Student: The target is an FeS cluster biogenesis domain-containing protein from Eubacteriales.

Target sequence: MSIELTQAAKDQLDKMLSDDRYMRIALNKTGCCNFTLDFYVDRMRSKDELIDVDGYGFLISELEKPILDSVVKIDYGRKGIFKDFRAVMR

Starting nanobody, numbered sequentially: QVQLQESGGGLVQPGGSLRLSCAASGSISSFSYMGWYRQVPGKERELVATILRRGRTGFADSARGRFTISRGNAKNTVYLQMNNLKPEDTAVYYCWSGSGSSIKDRTWGQGTQVTVSS

Here is the predicted structure of the unmutated complex.
């Protein structure tokens, strides 16, 4: 029911996050009917929500709230020639 | 199923301090995470501080450096220590508690008034 993190994601988050530094999930519309979720380190702001995903802190805005219901898992792995986070949707 | 009760609000002069408490009762798990919102009547609710189940904390810009958040030992209690208070900190402060990733599942308290005025 809750969003799960893969071990690869946890390992990367342990390297990147600290007090007052959390992973932002940002909706990025890339076309007429397409979107992506971008992941980057950020600080909490007054209009954010800070959610606990498997013990790690993630930041979202109002835009991401509806789509988070469809996220099953967050992984960290290959994305072309580099690695990045990605959401696995239901 | 979780009930939250805030306390510690009141009237204080600018530069003063207050410590808010939030006590959770009912079917709360040790994995719950908690935080504080504040709201001025007629304005949108503002996130102030969050403490995650692993103990990491986050603060909005307006609170960073002036407020601290901590969790009571084996009790489901959270404290917000507010220092160097300013008139713009005047609001009703609401404790919340959540489990899992869904914001919709968060439980809210009834609020405690903080007034910063000379």

Tutor: Every structure and binding outcome here comes from computation, not experiment.

Student: What comes of changing the binder's R to P at position 54 and I to L at position 103?

Tutor: Predicted affinity rises, making this mutant the current lead. In CDR2, P54 gives up contact with target G55 and Y56. In CDR3, L103 still lies against target E49, I51 and K65 but leaves I60. These losses don't explain the gain.

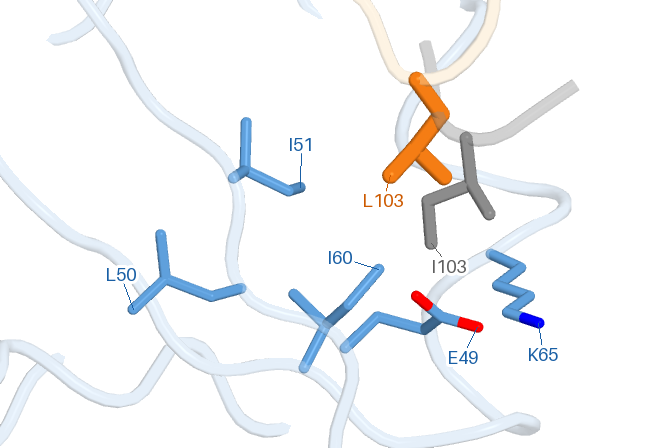
I to L at position 103 near target E49, I51 and K65, with the old side chain gray, the new orange and target residues blue. Each close-up shows one of several predicted models, with close polar atoms joined by dashes; the discussion ignores those that don't recur across predictions.

Student: And P to R at position 54 with R to K at position 56?

Tutor: This mutant is less likely to bind, by the model. R54 regains target G55 and Y56, and K56 hydrogen-bonds to the target backbone at S18 and R21. Binder Y33 loses its hold on target Y22 and L50, which may offset that.

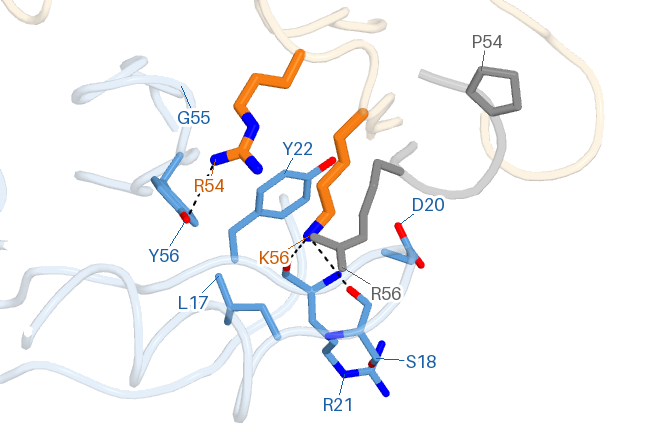
R to K at position 56 and P to R at position 54, near target S18, R21 and Y56.

Student: What about Y to F at position 33 and G to D at position 55?

Tutor: Predicted affinity falls sharply. Without its hydroxyl, CDR1's F33 contacts target L50, I51 and D52, but no longer Y22, Y56 or G57. Binder D55 only grazes target D19, though neighboring negative charges could be unfavorable.

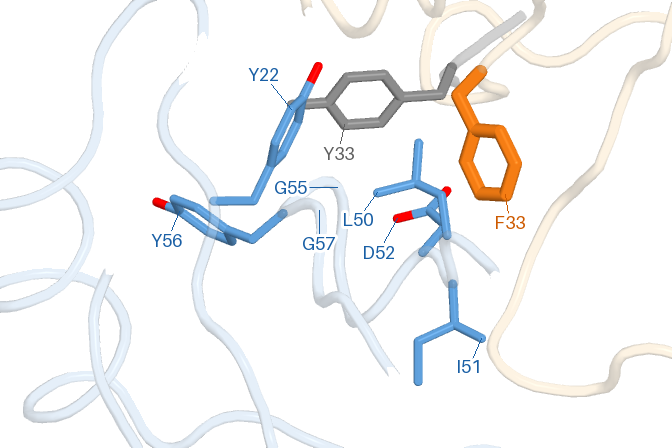
Y to F at position 33, near target Y22, L50 and D52.

Student: P to R at position 54, with F to A at position 59?

Tutor: The model makes this one more likely to bind, and it becomes the current lead. R54 rests against target G55, while A59 keeps the backbone hydrogen bond to target D20, which needs no ring. Since R54 also appeared in a losing mutant, alanine may be the useful edit.

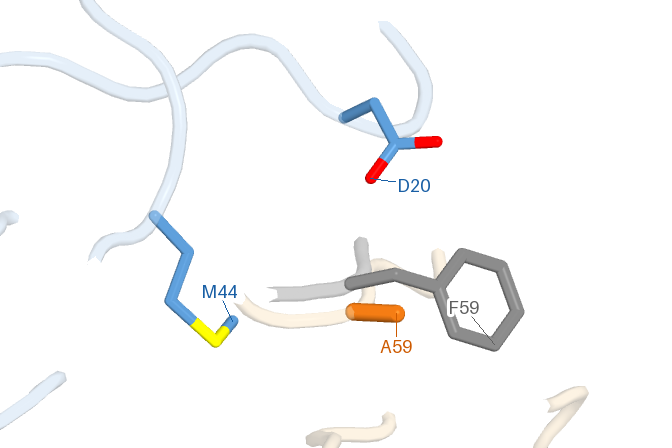
F to A at position 59, near target D20 and M44.

Student: How about L to R at position 52 and L to P at position 103?

Tutor: There is a large fall in predicted affinity. L52 lay against target L50, D52 and G57; arginine instead reaches Y22 and the backbone of S18 and R21. P103 loses steady target contact. Giving up both leucines' nonpolar packing probably hurts.

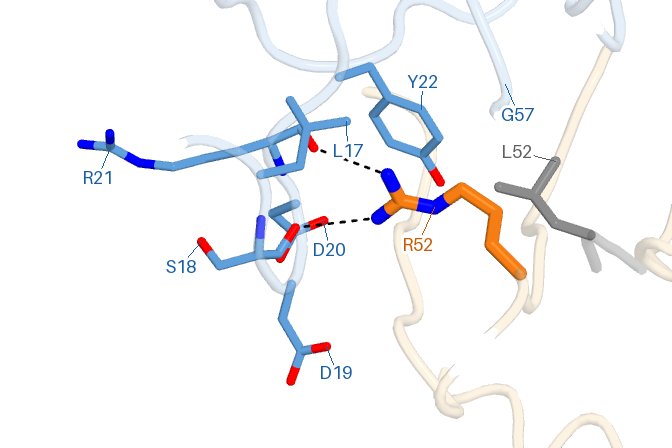
L to R at position 52, near target S18, R21 and Y22.

Student: Suppose L to R at position 52 comes with A to F at position 59.

Tutor: Binding becomes far less likely, by the model. No reliable arrangement of the complex emerges, so the new contacts are unknown. Binder L103 is intact here, which casts more suspicion on R52 without isolating it.

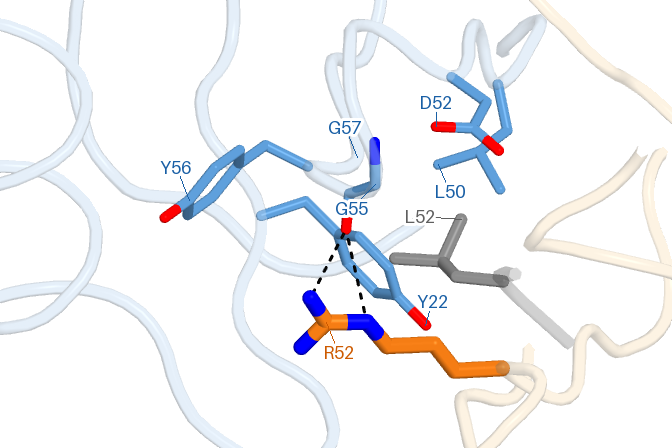
L to R at position 52, near target L50, D52 and G57.

Student: Y to R at position 33 and L to K at position 52?

Tutor: Predicted affinity falls steeply, and the binder's placement is uncertain. The original residues covered target L50, I51 and D52. Flexible, charged side chains may replace that packing poorly, even beside an aspartate.

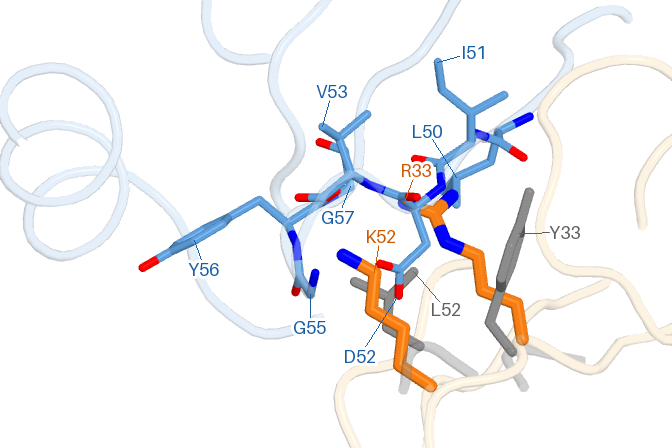
Y to R at position 33 and L to K at position 52, overlaid on the earlier pose near target L50, I51 and D52.

Student: What happens with R to H at position 54 and R to L at position 106?

Tutor: The mutant is less likely to bind, by the model. H54 still touches target G55. In CDR3, however, leucine cannot reproduce R106's salt bridge to target E49 or its hydrogen bond to the L50 backbone, the likelier cost.

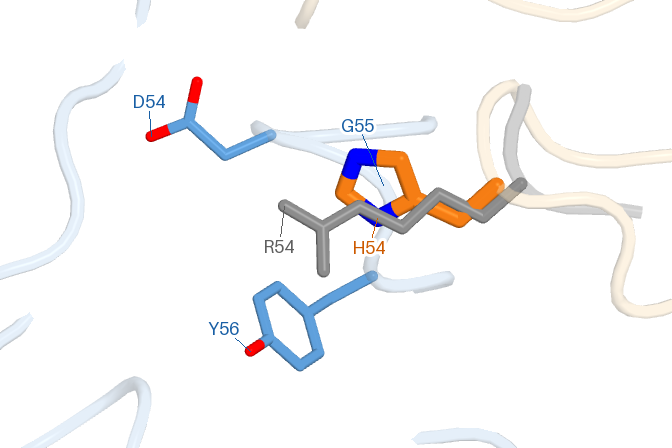
R to H at position 54, near target D54, G55 and Y56.

Student: A to F at position 59, plus K to S at position 104?

Tutor: Predicted affinity falls. F59 loses the backbone hydrogen bond and only brushes target D20 and M44. Neither residue at binder position 104 holds steady contact, so suspicion rests on the ring, although lost positive charge could matter.

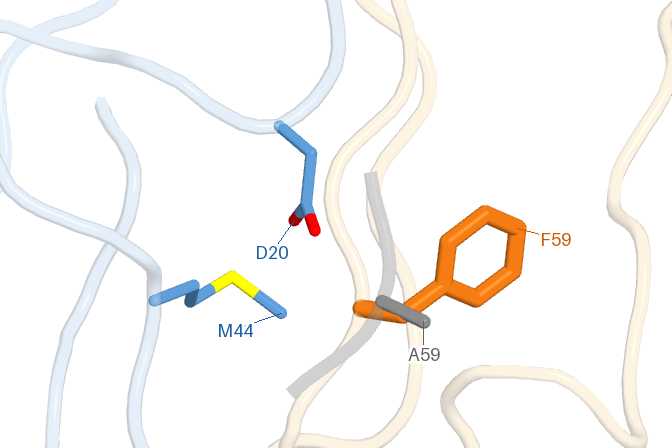
A to F at position 59, near target D20 and M44.

Student: And R to Y at position 53 with S to N at position 101?

Tutor: The model rates binding as less likely. Y53 keeps a backbone hydrogen bond to target D52 but loses the salt bridge. N101 retains serine's hydrogen bond to the target's I3 backbone and adds contact with S2 and V53, apparently without compensating.

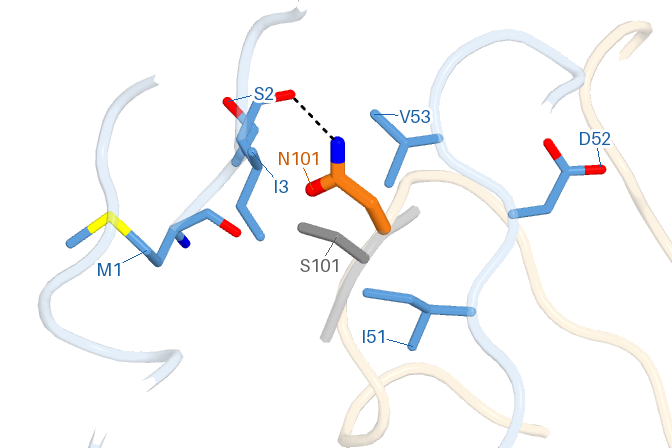
S to N at position 101, near target S2, I3 and V53.

Student: G to V at position 58 and S to Q at position 101?

Tutor: Predicted affinity falls a long way, with no dependable structure for the complex. G58's backbone hydrogen-bonded to target Y22, and S101 sat against target I3. Larger side chains might crowd either site.

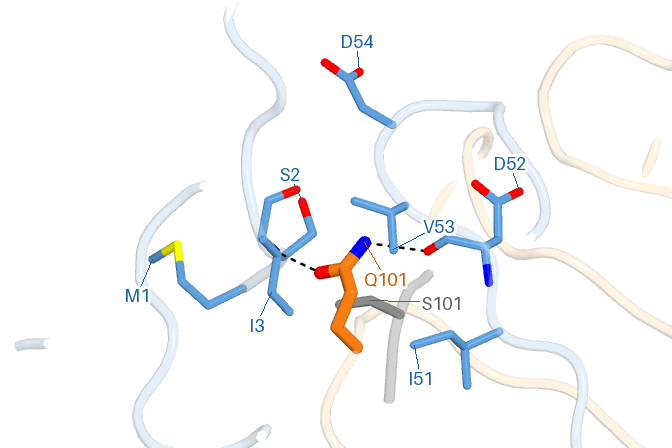
S to Q at position 101, near target S2, I3 and D52.

Student: How does Y to F at position 33 fare with G to M at position 100?

Tutor: It is less likely to bind, by the model. F33 adds contact with target L50, and M100 reaches target V53 and D54, where glycine only skimmed D52. Elsewhere, binder Y37 loses its packing against target E49. Added contact need not mean a better fit.

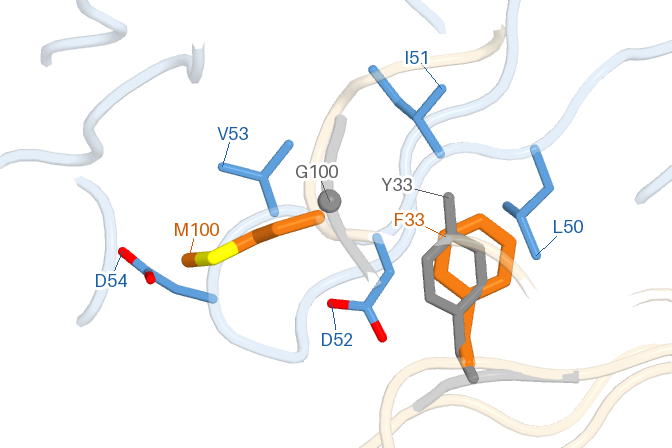
Y to F at position 33 and G to M at position 100, near target L50, D52 and V53.

Student: What about R to N at position 53 and R to I at position 106?

Tutor: Predicted affinity falls heavily. N53 retains only a backbone hydrogen bond to target D52, and I106 has no lasting target contact. Both target acids, D52 and E49, lose their arginine partners, and binder Y37 also releases E49. Those combined losses could explain it.

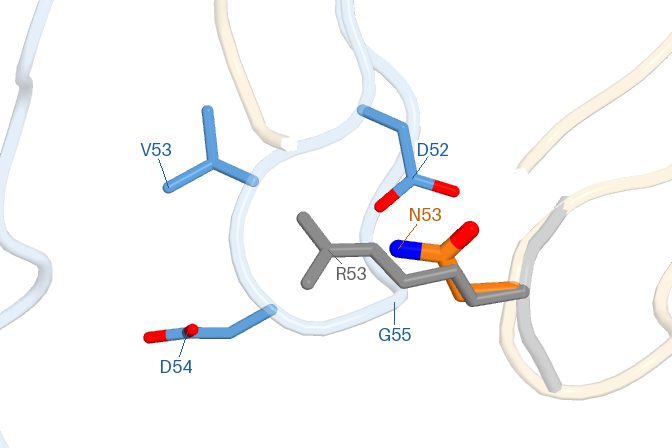
R to N at position 53, near target D52 and G55.

Student: L to Y at position 52 with S to G at position 101?

Tutor: By the model, binding is much less likely. Y52 trades target L50 and D52 for Y22 and Y56. G101 gains a backbone hydrogen bond with target D52 but lets go of I3. Leucine's shape may matter, as even an uncharged replacement contacts a different patch.

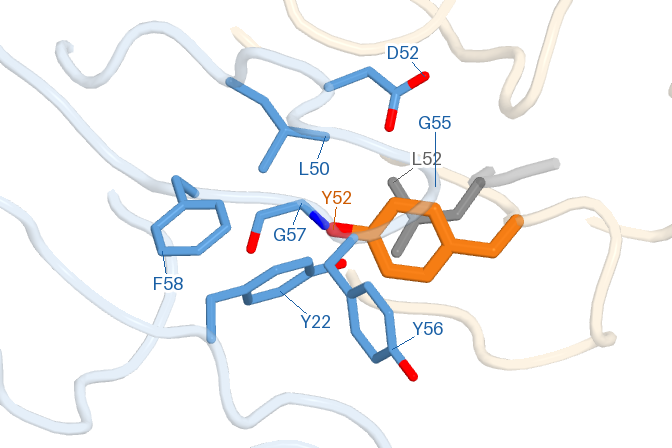
L to Y at position 52, near target Y22, Y56 and G57.

Student: R to G at position 54 and R to S at position 106?

Tutor: Predicted affinity falls. Neither new residue holds onto the target, and binder Y37 again loses target E49. An earlier lead did without R54, so losing R106's salt bridge seems the stronger explanation.

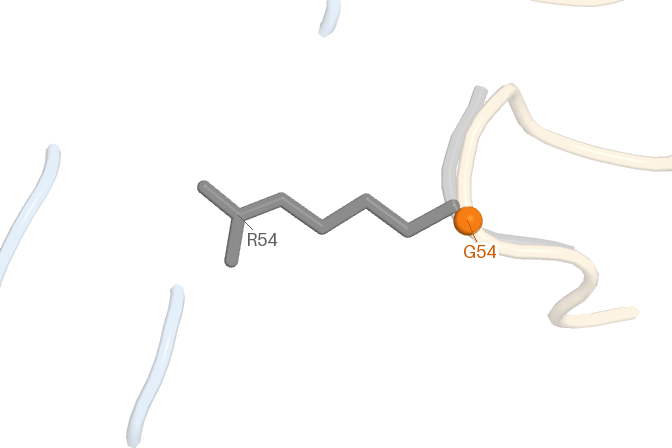
R to G at position 54, with the old binder overlaid on the new pose and no target residue close enough to draw.

Student: A to F at position 59 and S to Y at position 101?

Tutor: The model finds this far less likely to bind and cannot place it reliably. Bulky rings may crowd the approaches to target D20 and I3, but either edit could be responsible.

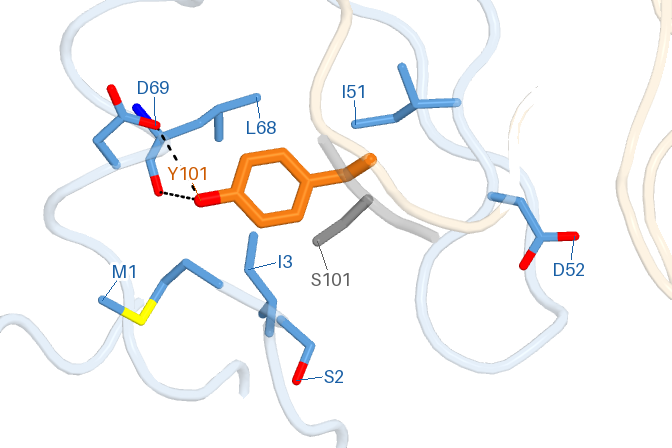
S to Y at position 101, near target M1, S2 and I3.

Student: And R to S at position 53 with R to K at position 56?

Tutor: Predicted affinity rises, so this becomes the current lead. S53 gives up the salt bridge but hydrogen-bonds to target D52 and the G55 backbone. K56 trades target L17 for hydrogen bonds to the S18 and R21 backbone and packing against D19 and Y22. K56 was also in a losing mutant, so its value may depend on its neighbors.

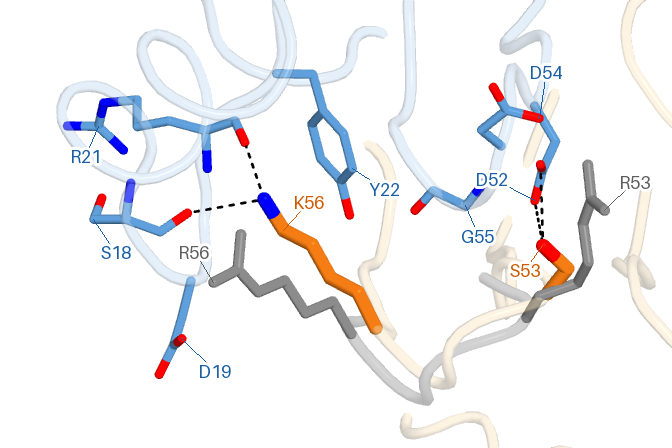
R to K at position 56 and R to S at position 53, near target S18, R21, D52 and G55.

Student: Which design is best overall?

Tutor: That last mutant, with predicted affinity far above the start and a confidently modelled interface. It carries forward S53, K56, A59 and L103, with R54 restored.

Final sequence: QVQLQESGGGLVQPGGSLRLSCAASGSISSFSYMGWYRQVPGKERELVATILSRGKTGAADSARGRFTISRGNAKNTVYLQMNNLKPEDTAVYYCWSGSGSSLKDRTWGQGTQVTVSS

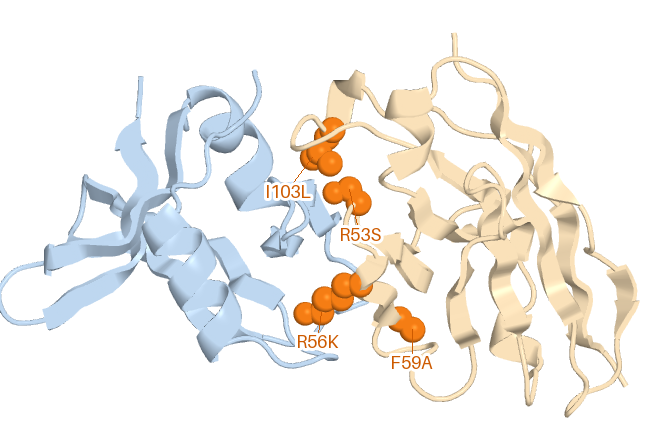
The final complex, with the target pale blue, the binder pale orange and side chains differing from the start as orange spheres.

Student: What does this target want from a binder?

Tutor: The predictions favor covering the target strand from E49 to D52: binder Y33 and L52 pack against it, L103 lies over I51, and R106 and framework Y37 engage E49. Framework L47, D61 and R64 hold the target loop from R43 to S46.

Around that core, they favor small, polar S53 beside target D52, paired with K56 reaching the backbone of target S18 and R21. They also favor small residues at binder positions 59 and 101, alanine and serine, while position 54 looks more tolerant.

They disfavor replacing Y33, putting charge or a ring at 52, adding bulk at 59 or 101, and removing R106. Because edits came in pairs, each preference remains an inference.